The target is a RloB family protein from an uncultured Parasutterella species.

Target sequence: MKNTVFKRRPSSPSRRYKTLILVVCEGKTEENYINKLKPFNTEYCFEIINSGNRSDPNSLLECIDQEVKKRKIYKGDIVAIILDSDMRKPAEFEKLLQWQEKGKKLLCISAPQFEYWLILHKSKGSGITSKKDCLKAFKGQFPSIRKPNIPSEIMNPESISQAIRNSQIDNVPEYLETIPCKGTNLHHLVKKIIDET

Starting antibody Fv, numbered sequentially along each chain: VH: EVQLVESGGGLVQPGGSLRLSCAASGFASFYYAMHWVRQAPGKGLEWVASIDSKSGSTSYADSVKGRFTISADTSKNTAYLQMNSLRAEDTAVYYCARELLLKFNGKLQRFGLDYWGQGTLVTVSS VL: DIQMTQSPSSLSASVGDRVTITCRASQSIDDELAWYQQKPGKAPKLLIYSASNLESGVPSRFSGSRSGTDFTLTISSLQPEDFATYYCQQLYSSSATFGQGTKVEIK

In silico complex, binder last:
């Protein structure tokens, strides 16, 4: 995938010139979580697109490319893709890995699943090595919560900061050279959504 | 794995200088404040200095102001403490620690020093 | 600088006891206070941030509270591994000062 050339930002005092963060995500749980971050965001123009029931990595890439074409993307804007590793083979991610561009095009992976990121809001995620482990831990931590609902108790500064700190234990970098077996780099995007520059 | 490794400690005469380094790995120090905290033998913790690695904004304890300079090189993921005009009372173990800096609705949230290095000993003796 | 006055300076207690350590700020610091545990020969470990929020992985017997400028660390049932020195730190100002510490000895 060839990188989109970002245009220079107009110098007008228009309110629409906040930095855009455009996110395409695989599922409704991811979309709901990111939408619940909106109250903490004061700095960015922020848009979330759910790809529907298209789950394969190449379909997400097509989705973000189409959404970028619909918009004026300026230098400094960020585009991101959120998806689970879902224990897929590394070859399935080859085009997404090539699509990345540090600071501009973010690939946000949670391994084994997005629920791993949710668990990190309350714990260090120890002992999770499979989708089954992850589901068991999630149900243990949040027994009354069903997909695609987000536990309201974690949508606060204290819990979000905990998830950011806990995610670093697995040391998954922002720019991925490979897909992690366990861990998440989603905190890099979350920081941008909630943090002022 | 998150690591903070201090180096540069040692024996120095009063009036001398040392430069401490804090090499970070397992996280990007750009998103953190980096702190130096010292502990004299048998004494309590004393905050020394901090730097917001993103903005470069610095703060110093009164006891070191004008003599010590904190800096950060985010390309090397490393914070530094330049110590000049050293005195006997500067003798201590110097710890490097990180503080996650986040703003929610434009308010800085303070989450404490969640990871510490093991320290480096500075001895100022004539 | 904001002064943090910690009391007591030391205490002795038995396993199972409830232990209370107090830290008083010289001015209002909102809830921007952290508590640390330091065992001999080791770096400090964060226990509590924002006065009352337990750090991930810290046992639930630790808790923190605030009343005005008075902050309290409580260990509800002291364990042998809780032998340590405890420090408070204000994070309200950029000069993030510590209290002088409280040494907890197990009898």
């Amino acid at each position: 995938m060839k990188n989109t050339v970002f245009k220079r930002r107009p110098s007008s005092p228009s309110r629409r010139y906040k930095t855009l963060i455009l996110v395409v995500c695989e599922g409704k749980t991811e979309e709901n979580y990111i939408n619940k971050l909106k109250p903490f965001n004061t700095e960015y123009c922020f848009e979330i697109i759910n790809s529907g029931n298209r789950s394969d990595p190449n379909s997400l890439l097509e989705c973000i490319d189409q959404e970028v074409k619909k918009r004026k993307i300026y230098k400094g804007d960020i585009v991101a893709i959120i998806l689970d590793s879902d224990m897929r083979k590394p070859a399935e991610f080859e085009k997404l890995l090539q699509w990345q561009e540090k600071g501009k095009k973010l690939l946000c992976i949670s391994a084994p699943q997005f629920e791993y990121w949710l668990i990190l809001h309350k714990s260090k995620g120890s002992g999770i090595t499979s989708k089954k482990d992850c589901l068991k831990a999630f149900k243990g931590q949040f027994p009354s919560i069903r997909k695609p609902n987000i536990p309201s108790e974690i949508m606060n500064p204290e819990s979000i900061s905990q998830a950011i700190r806990n995610s670093q234990i697995d040391n998954v970098p922002e720019y991925l050279e490979t897909i992690p077996c366990k861990g998440t780099n989603l905190h890099h995007l979350v920081k941008k959504i909630i943090d002022e520059t | 794995e998150v690591q903070l490794v201090e180096s540069g400690g040692g024996l120095v005469q009063p009036g001398g200088s040392l430069r401490l380094s804090c090499a970070a790995s397992g996280f990007a120090s750009f998103y953190y404040a980096m702190h130096w905290v010292r502990q004299a033998p048998g004494k309590g913790l004393e905050w020394v200095a901090s730097i917001d690695s993103k903005s470069g904004s610095t703060s110093y304890a009164d006891s070191v102001k004008g003599r010590f300079t904190i800096s950060a090189d985010t390309s090397k993921n490393t914070a530094y403490l330049q110590m000049n005009s050293l005195r006997a009372e500067d003798t201590a173990v110097y710890y490097c620690a990180r503080e996650l800096l986040l703003k929610f609705n434009g308010k800085l949230q303070r989450f404490g020093l969640d990871y510490w290095g093991q320290g480096t000993l500075v001895t100022v003796s004539s | 600088d904001i002064q943090m006055t910690q009391s007591p300076s030391s205490l002795s207690a038995s396993v199972g006891d409830r232990v209370t350590i107090t830290c008083r700020a010289s001015q209002s610091i909102d809830d921007e206070l952290a508590w640390y545990q330091q065992k001999p020969g080791k770096a400090p470990k964060l226990l509590i941030y924002s006065a009352s929020n337990l750090e991930s992985g810290v046992p639930s017997r630790f808790s923190g509270s605030r009343s005005g400028t008075d902050f309290t660390l409580t260990i509800s049932s002291l364990q042998p591994e809780d032998f340590a020195t405890y420090y408070c730190q204000q994070l309200y100002s950029s000069s993030a000062t510590f209290g002088q510490g409280t040494k907890v000895e197990i009898k």

All structures and changes in binding described here are computer predictions, and none has been checked by experiment.

Q: Round 1 makes the replacements heavy Y32F and F104M. Heavy Y32 touches and hydrogen-bonds to target Q168, while heavy F104 rests against target F40, P157, I160 and I194. How does the pair fare?

A: By the model, it is far less likely to bind than the start, and it has no reliable pose. Losing the tyrosine hydroxyl or the ring on that hydrophobic patch could each be responsible.

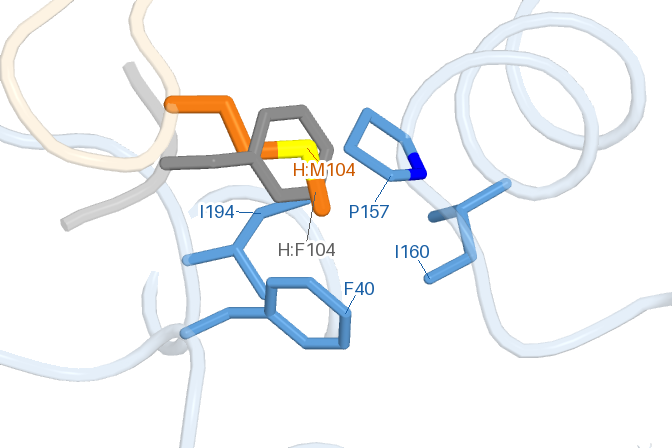
Heavy F104M beside target F40, P157, I160 and I194, with the old side chain gray, the new one orange and target residues blue. Here and below, any dashes link polar atoms that lie close in one sampled model; the discussion ignores those that don't recur across predictions.

Q: Round 2 tries heavy G26S and N105R. Heavy G26 grazes target Q168 and N171. Heavy N105 lies against target F40 and T42, with a backbone hydrogen bond to F40. What happens?

A: Predicted binding becomes much less likely. The model cannot place the antibody with confidence, so the cause is unclear, though arginine may crowd the loop.

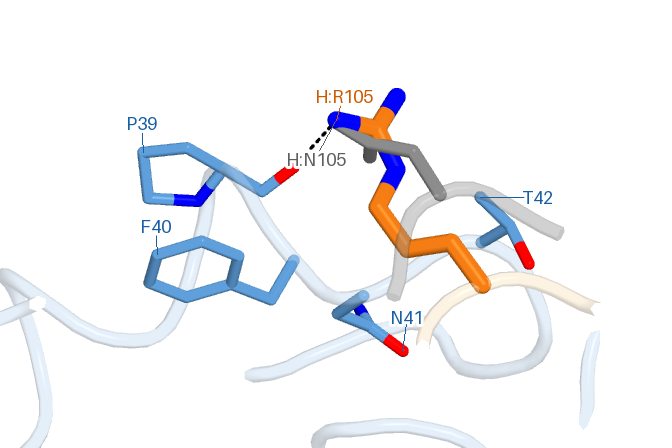
Heavy N105R near target P39, F40, N41 and T42.

Q: Round 3 combines heavy L100I, K103R and N105S with light E55Y. Heavy L100 contacts target S161, I164 and R165, the heavy K103 backbone bonds to target D195, and heavy N105 meets target F40 and T42. Light E55 forms a salt bridge with target R165. What is the result?

A: The model finds binding far less likely and settles on no pose. Tyrosine cannot supply the negative charge that paired with target R165, which is one possible cause.

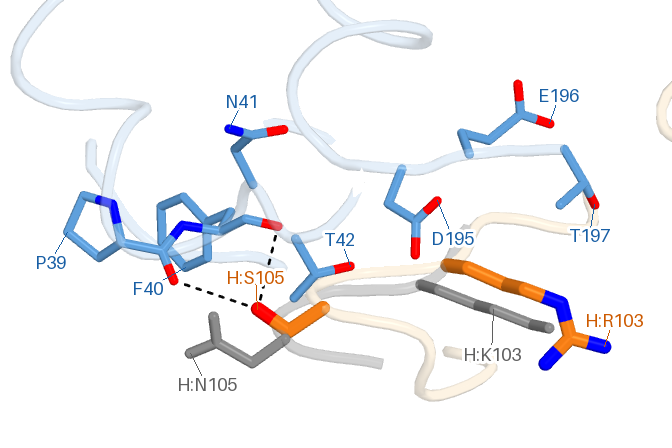
Heavy N105S and K103R with target F40, T42, D195 and E196.

Q: Round 4 pairs heavy K54R, where the lysine touches target T197, with heavy F104M on the hydrophobic patch around target F40. What does the model say?

A: This design is much less likely to bind. Heavy R54 bonds to target D195 and T197 but sits near the like-charged target K191. Heavy M104 keeps the patch except for target I160, and heavy N105 loses its backbone bond to target F40. Repulsion and looser packing may contribute, but the contacts do not settle it.

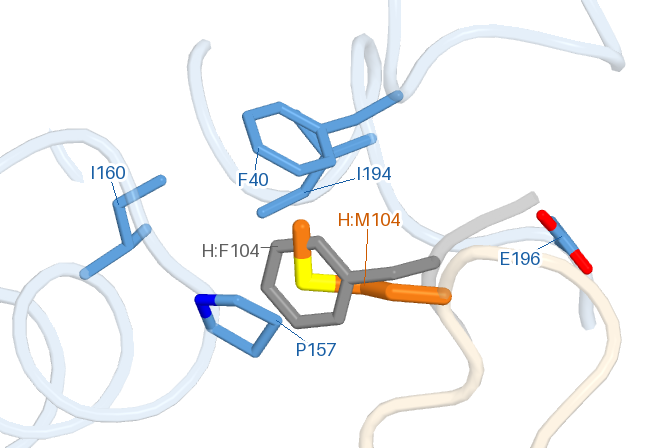
Heavy F104M among target F40, P157, I160, I194 and E196.

Q: Round 5 takes heavy K54R and F104M again, adding heavy K103R and light N53S. The old heavy residues meet target T197, the hydrophobic patch and D195 respectively, and light N53 touches target E158. How does it compare with the start?

A: It is more likely to bind, by the model, and all four replacements carry forward. Heavy R54 forms a salt bridge with target D195, and heavy M104 covers target F40, P157 and I194. Heavy R103 keeps its bond to target D195, packs against E196 and bonds to its backbone. The heavy G106 backbone also reaches target E196, while light S50 and S53 touch target E158.

Only heavy K103R and light N53S separate this from round 4, so one or both make the difference, perhaps by seating the loops better against these acidic residues.

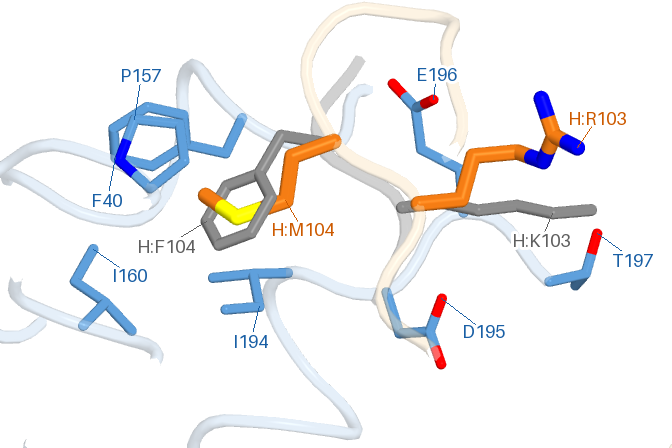
Heavy F104M and K103R with target F40, P157, I194, D195 and E196.

Q: Round 6 introduces heavy L102I and light S50G. Heavy L102 leans on target I194 and D195, and light S50 hydrogen-bonds to target E158. What follows?

A: The modelled chance of binding falls far below that of the best design so far. Heavy I102 moves over to target S161 and I164, and light G50 and S53 both lose target E158. Isoleucine's earlier branching may shift the loop, and glycine has no hydroxyl to offer the carboxylate.

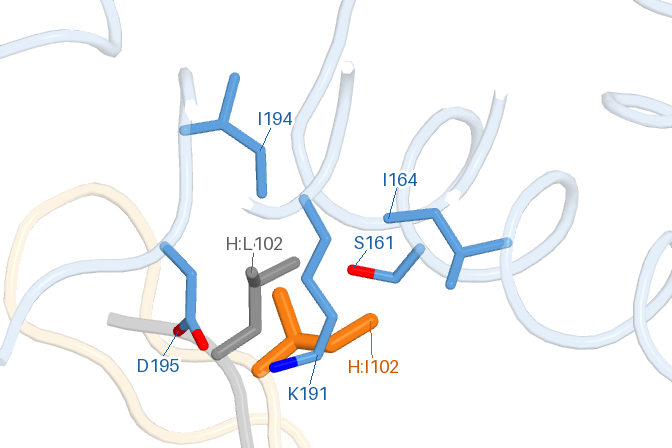
Heavy L102I near target S161, I164, I194 and D195.

Q: Round 7 tests heavy L100G, N105S and F111R with light S53W. Heavy L100 and F111 together cover target P157, S161, I164 and R165. Heavy N105 now only brushes the target, and light S53 touches target E158. How do they do?

A: Binding is far less likely in the model, with no dependable pose. Stripping the leucine and swapping a ring for a charge probably weakens packing on this helix, though no replacement is tested alone.

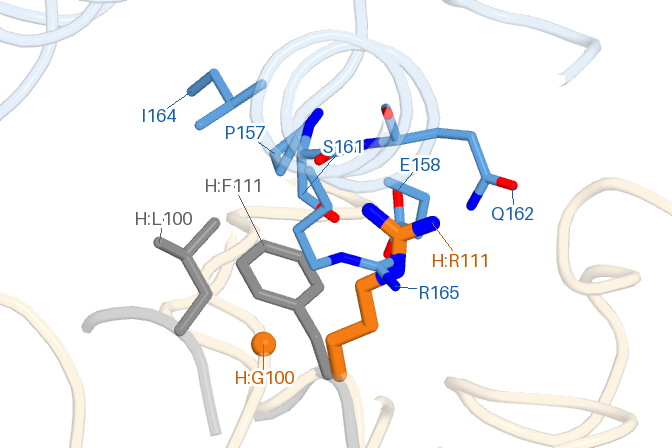
Heavy F111R and L100G overlaid on the earlier pose, beside target P157, S161, I164 and R165.

Q: Round 8 makes heavy L100F and light S56N. Heavy L100 sits on target S161, I164 and R165. Light S56 touches target S123 and hydrogen-bonds to Q162 and N166. What is the effect?

A: The model rates the variant much less likely to bind. Heavy F100 keeps target I164 but trades its other partners for K191, and light N56 touches only target I169. The larger side chains may displace the antibody, since heavy Y32 and R98 also lose contacts with target Q168.

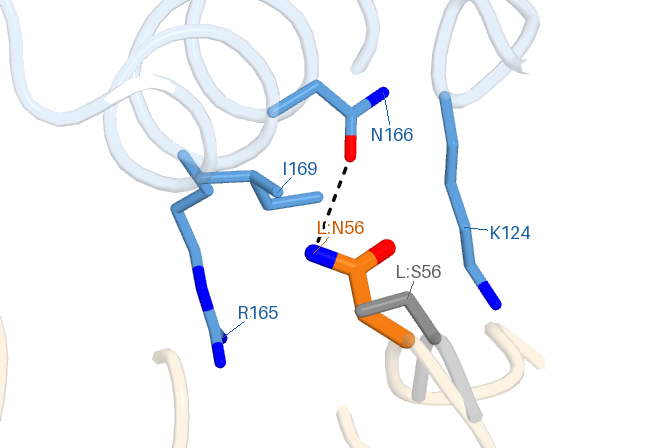
Light S56N near target K124, R165, N166 and I169, with the old binder overlaid on the new pose.

Q: Round 9 changes heavy Y31K and G106N. Heavy Y31 skims target K191, and the heavy G106 backbone bonds to target E196. What comes of it?

A: Computed binding is far less likely, and the pose is uncertain. Lysine might repel target K191, or the loop may need glycine's flexibility.

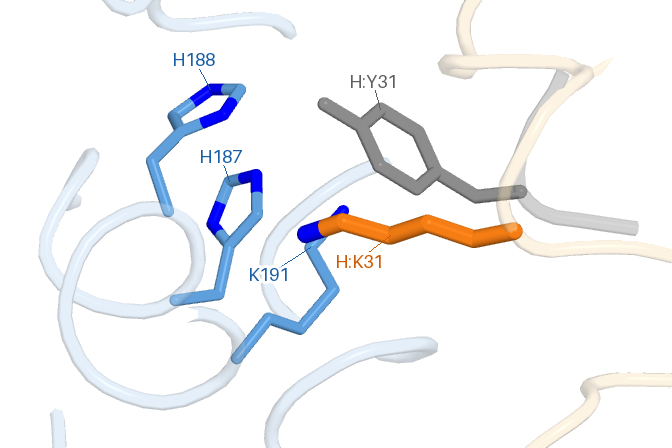
Heavy Y31K overlaid on the earlier pose, near target H187, H188 and K191.

Q: Round 10 tries heavy R98K and G106S with light Y49D and S56I. The old residues hydrogen-bond, in order, to target Q168, E196, the E158 backbone, and Q162 and N166. How does the set perform?

A: It is much less likely to bind, according to the model, and no trustworthy pose emerges. Aspartate may repel target E158, and isoleucine lacks serine's hydrogen-bonding hydroxyl.

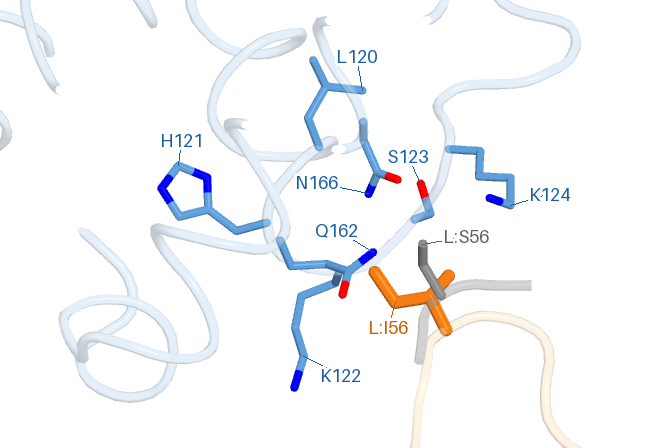
Light S56I beside target S123, K124, Q162 and N166.

Q: Round 11 pairs heavy K107R with light Y49E. Heavy K107 has only marginal contact with target E196, while light Y49 packs against target E158 and bonds to its backbone. What is predicted?

A: The likelihood of binding drops steeply, and the model finds no firm pose. Exchanging a ring for an acid beside target E158 seems the likelier cause than the conservative heavy replacement.

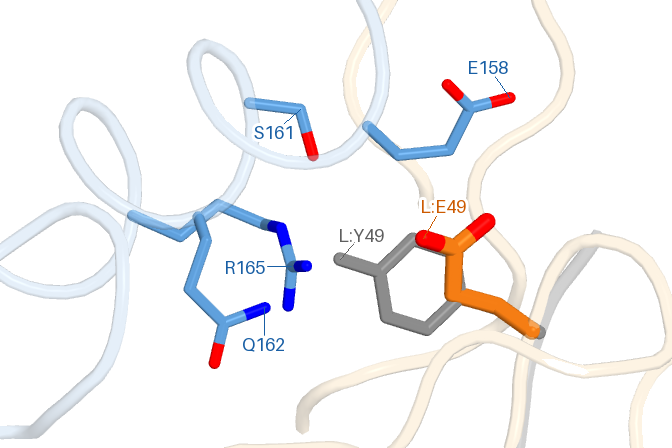
Light Y49E overlaid on the earlier pose, beside target E158, S161, Q162 and R165.

Q: Round 12 combines heavy F27L, R98Q and F111Y with light S56T. Heavy F27 grazes target Q168, and heavy R98 bonds to it. Heavy F111 covers target P157 and S161, and light S56 bonds to target Q162 and N166. What happens?

A: By the model, binding is far less likely. With no reliable pose, contacts cannot explain this. Threonine keeps a hydroxyl, so if light position 56 is involved, size may matter.

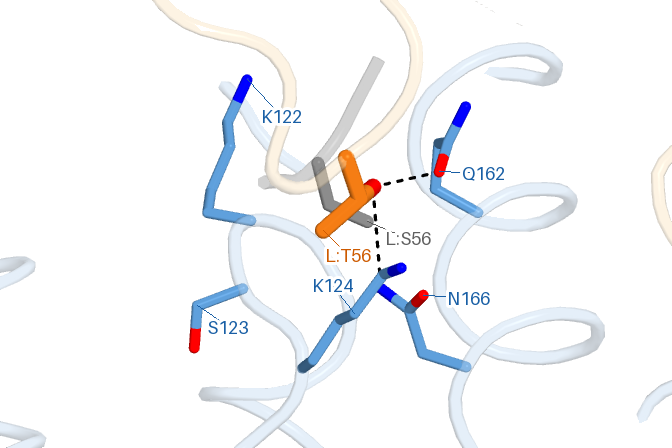
Light S56T near target S123, K124, Q162 and N166.

Q: Round 13 makes heavy Y32L and light Y49W. These tyrosines touch and hydrogen-bond to target Q168 and E158 respectively. How does the design respond?

A: It becomes much less likely to bind in the model, which cannot position it confidently. Both hydroxyls are gone and both shapes change, so either site could be responsible.

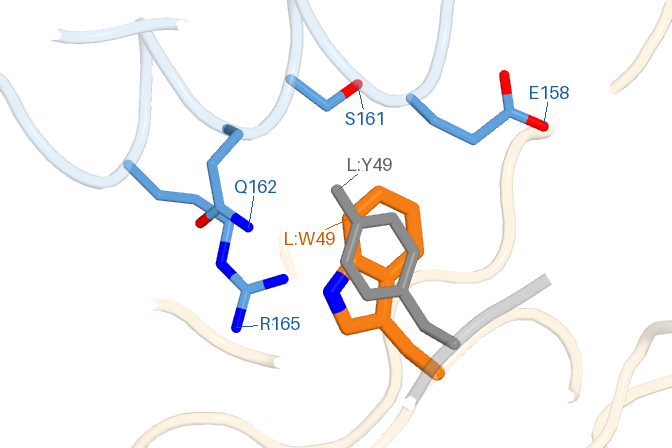
Light Y49W beside target E158, S161, Q162 and R165.

Q: Round 14 introduces heavy A28T and F30S, at positions with no steady target contact. What do they do?

A: The model makes this design more likely to bind, and both replacements carry forward. The heavy T28 backbone bonds to target Q168, while heavy R98 loses its bond there. Heavy Y31 touches and bonds to target H188, and heavy Y32 reaches target R165. Heavy S30 still makes no steady contact, so the pair may work by reshaping the first heavy binding loop.

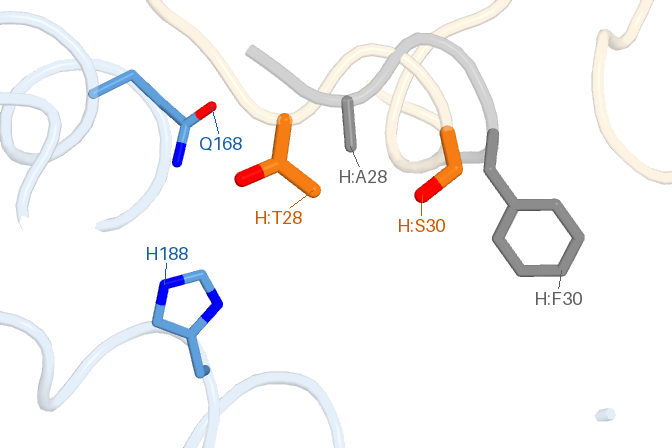
Heavy A28T and F30S with target Q168 and H188.

Q: Round 15 tests heavy G26S and L101N with light Y49L and L54T. Heavy G26 brushes target Q168 and N171, and the heavy L101 backbone bonds to target K191. Light Y49 packs and bonds at target E158, and light L54 skims target Q162. What is the outcome?

A: Predicted binding is less likely than for the best design so far. Heavy S26 and light T54 remain peripheral, heavy N101 loses contact, and light L49 touches target E158 without a hydrogen bond. Heavy T28 also loses its bond to target Q168. These losses plausibly outweigh new bonds from heavy N105 to target F40 and light S50 to target E158.

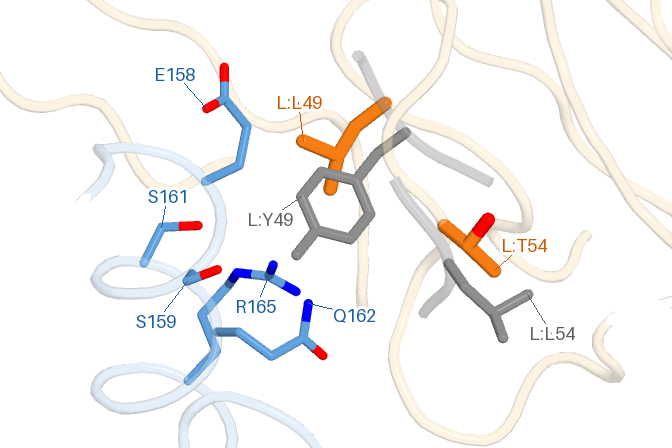
Light Y49L and L54T near target E158, S161, Q162 and R165.

The best design overall comes from round 14, with heavy A28T, F30S, K54R, K103R and F104M and light N53S. By the model, it has a confident pose and is far more likely to bind than the start.

Final sequence: VH: EVQLVESGGGLVQPGGSLRLSCAASGFTSSYYAMHWVRQAPGKGLEWVASIDSRSGSTSYADSVKGRFTISADTSKNTAYLQMNSLRAEDTAVYYCARELLLRMNGKLQRFGLDYWGQGTLVTVSS VL: DIQMTQSPSSLSASVGDRVTITCRASQSIDDELAWYQQKPGKAPKLLIYSASSLESGVPSRFSGSRSGTDFTLTISSLQPEDFATYYCQQLYSSSATFGQGTKVEIK

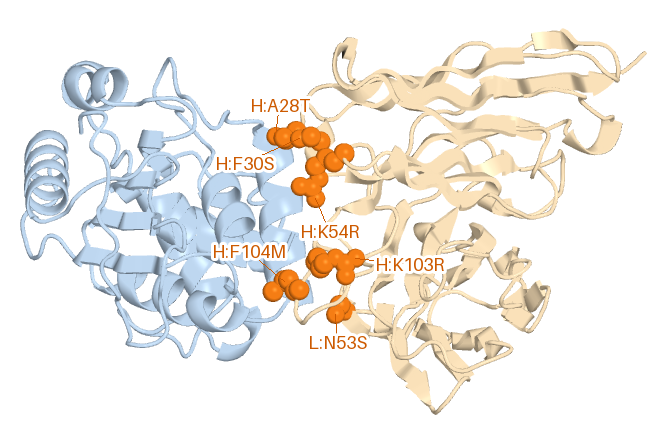
The final complex, with the target pale blue, the binder pale orange and side chains that differ from the start as orange spheres.

The predictions favor hydrophobic packing on the target helices: leucine at heavy 100 and 102, phenylalanine at heavy 111, and methionine at heavy 104 when accompanied by the other round 5 replacements. Around that core, they favor acids at heavy 114 and light 55 for target R165, arginines at heavy 54 and 103 near target D195 and E196, and glycine at heavy 106.

At the polar edges, they favor tyrosine at light 49 and small serines at light 50, 53 and 56, facing target E158, Q162 and N166. Heavy T28, Y31 and Y32 serve target Q168 and H188.

The predictions discourage acids beside target E158, larger side chains at light 56, and replacing heavy L100, heavy Y32 or light Y49. Because every round changes several residues, these preferences are inferred from combinations.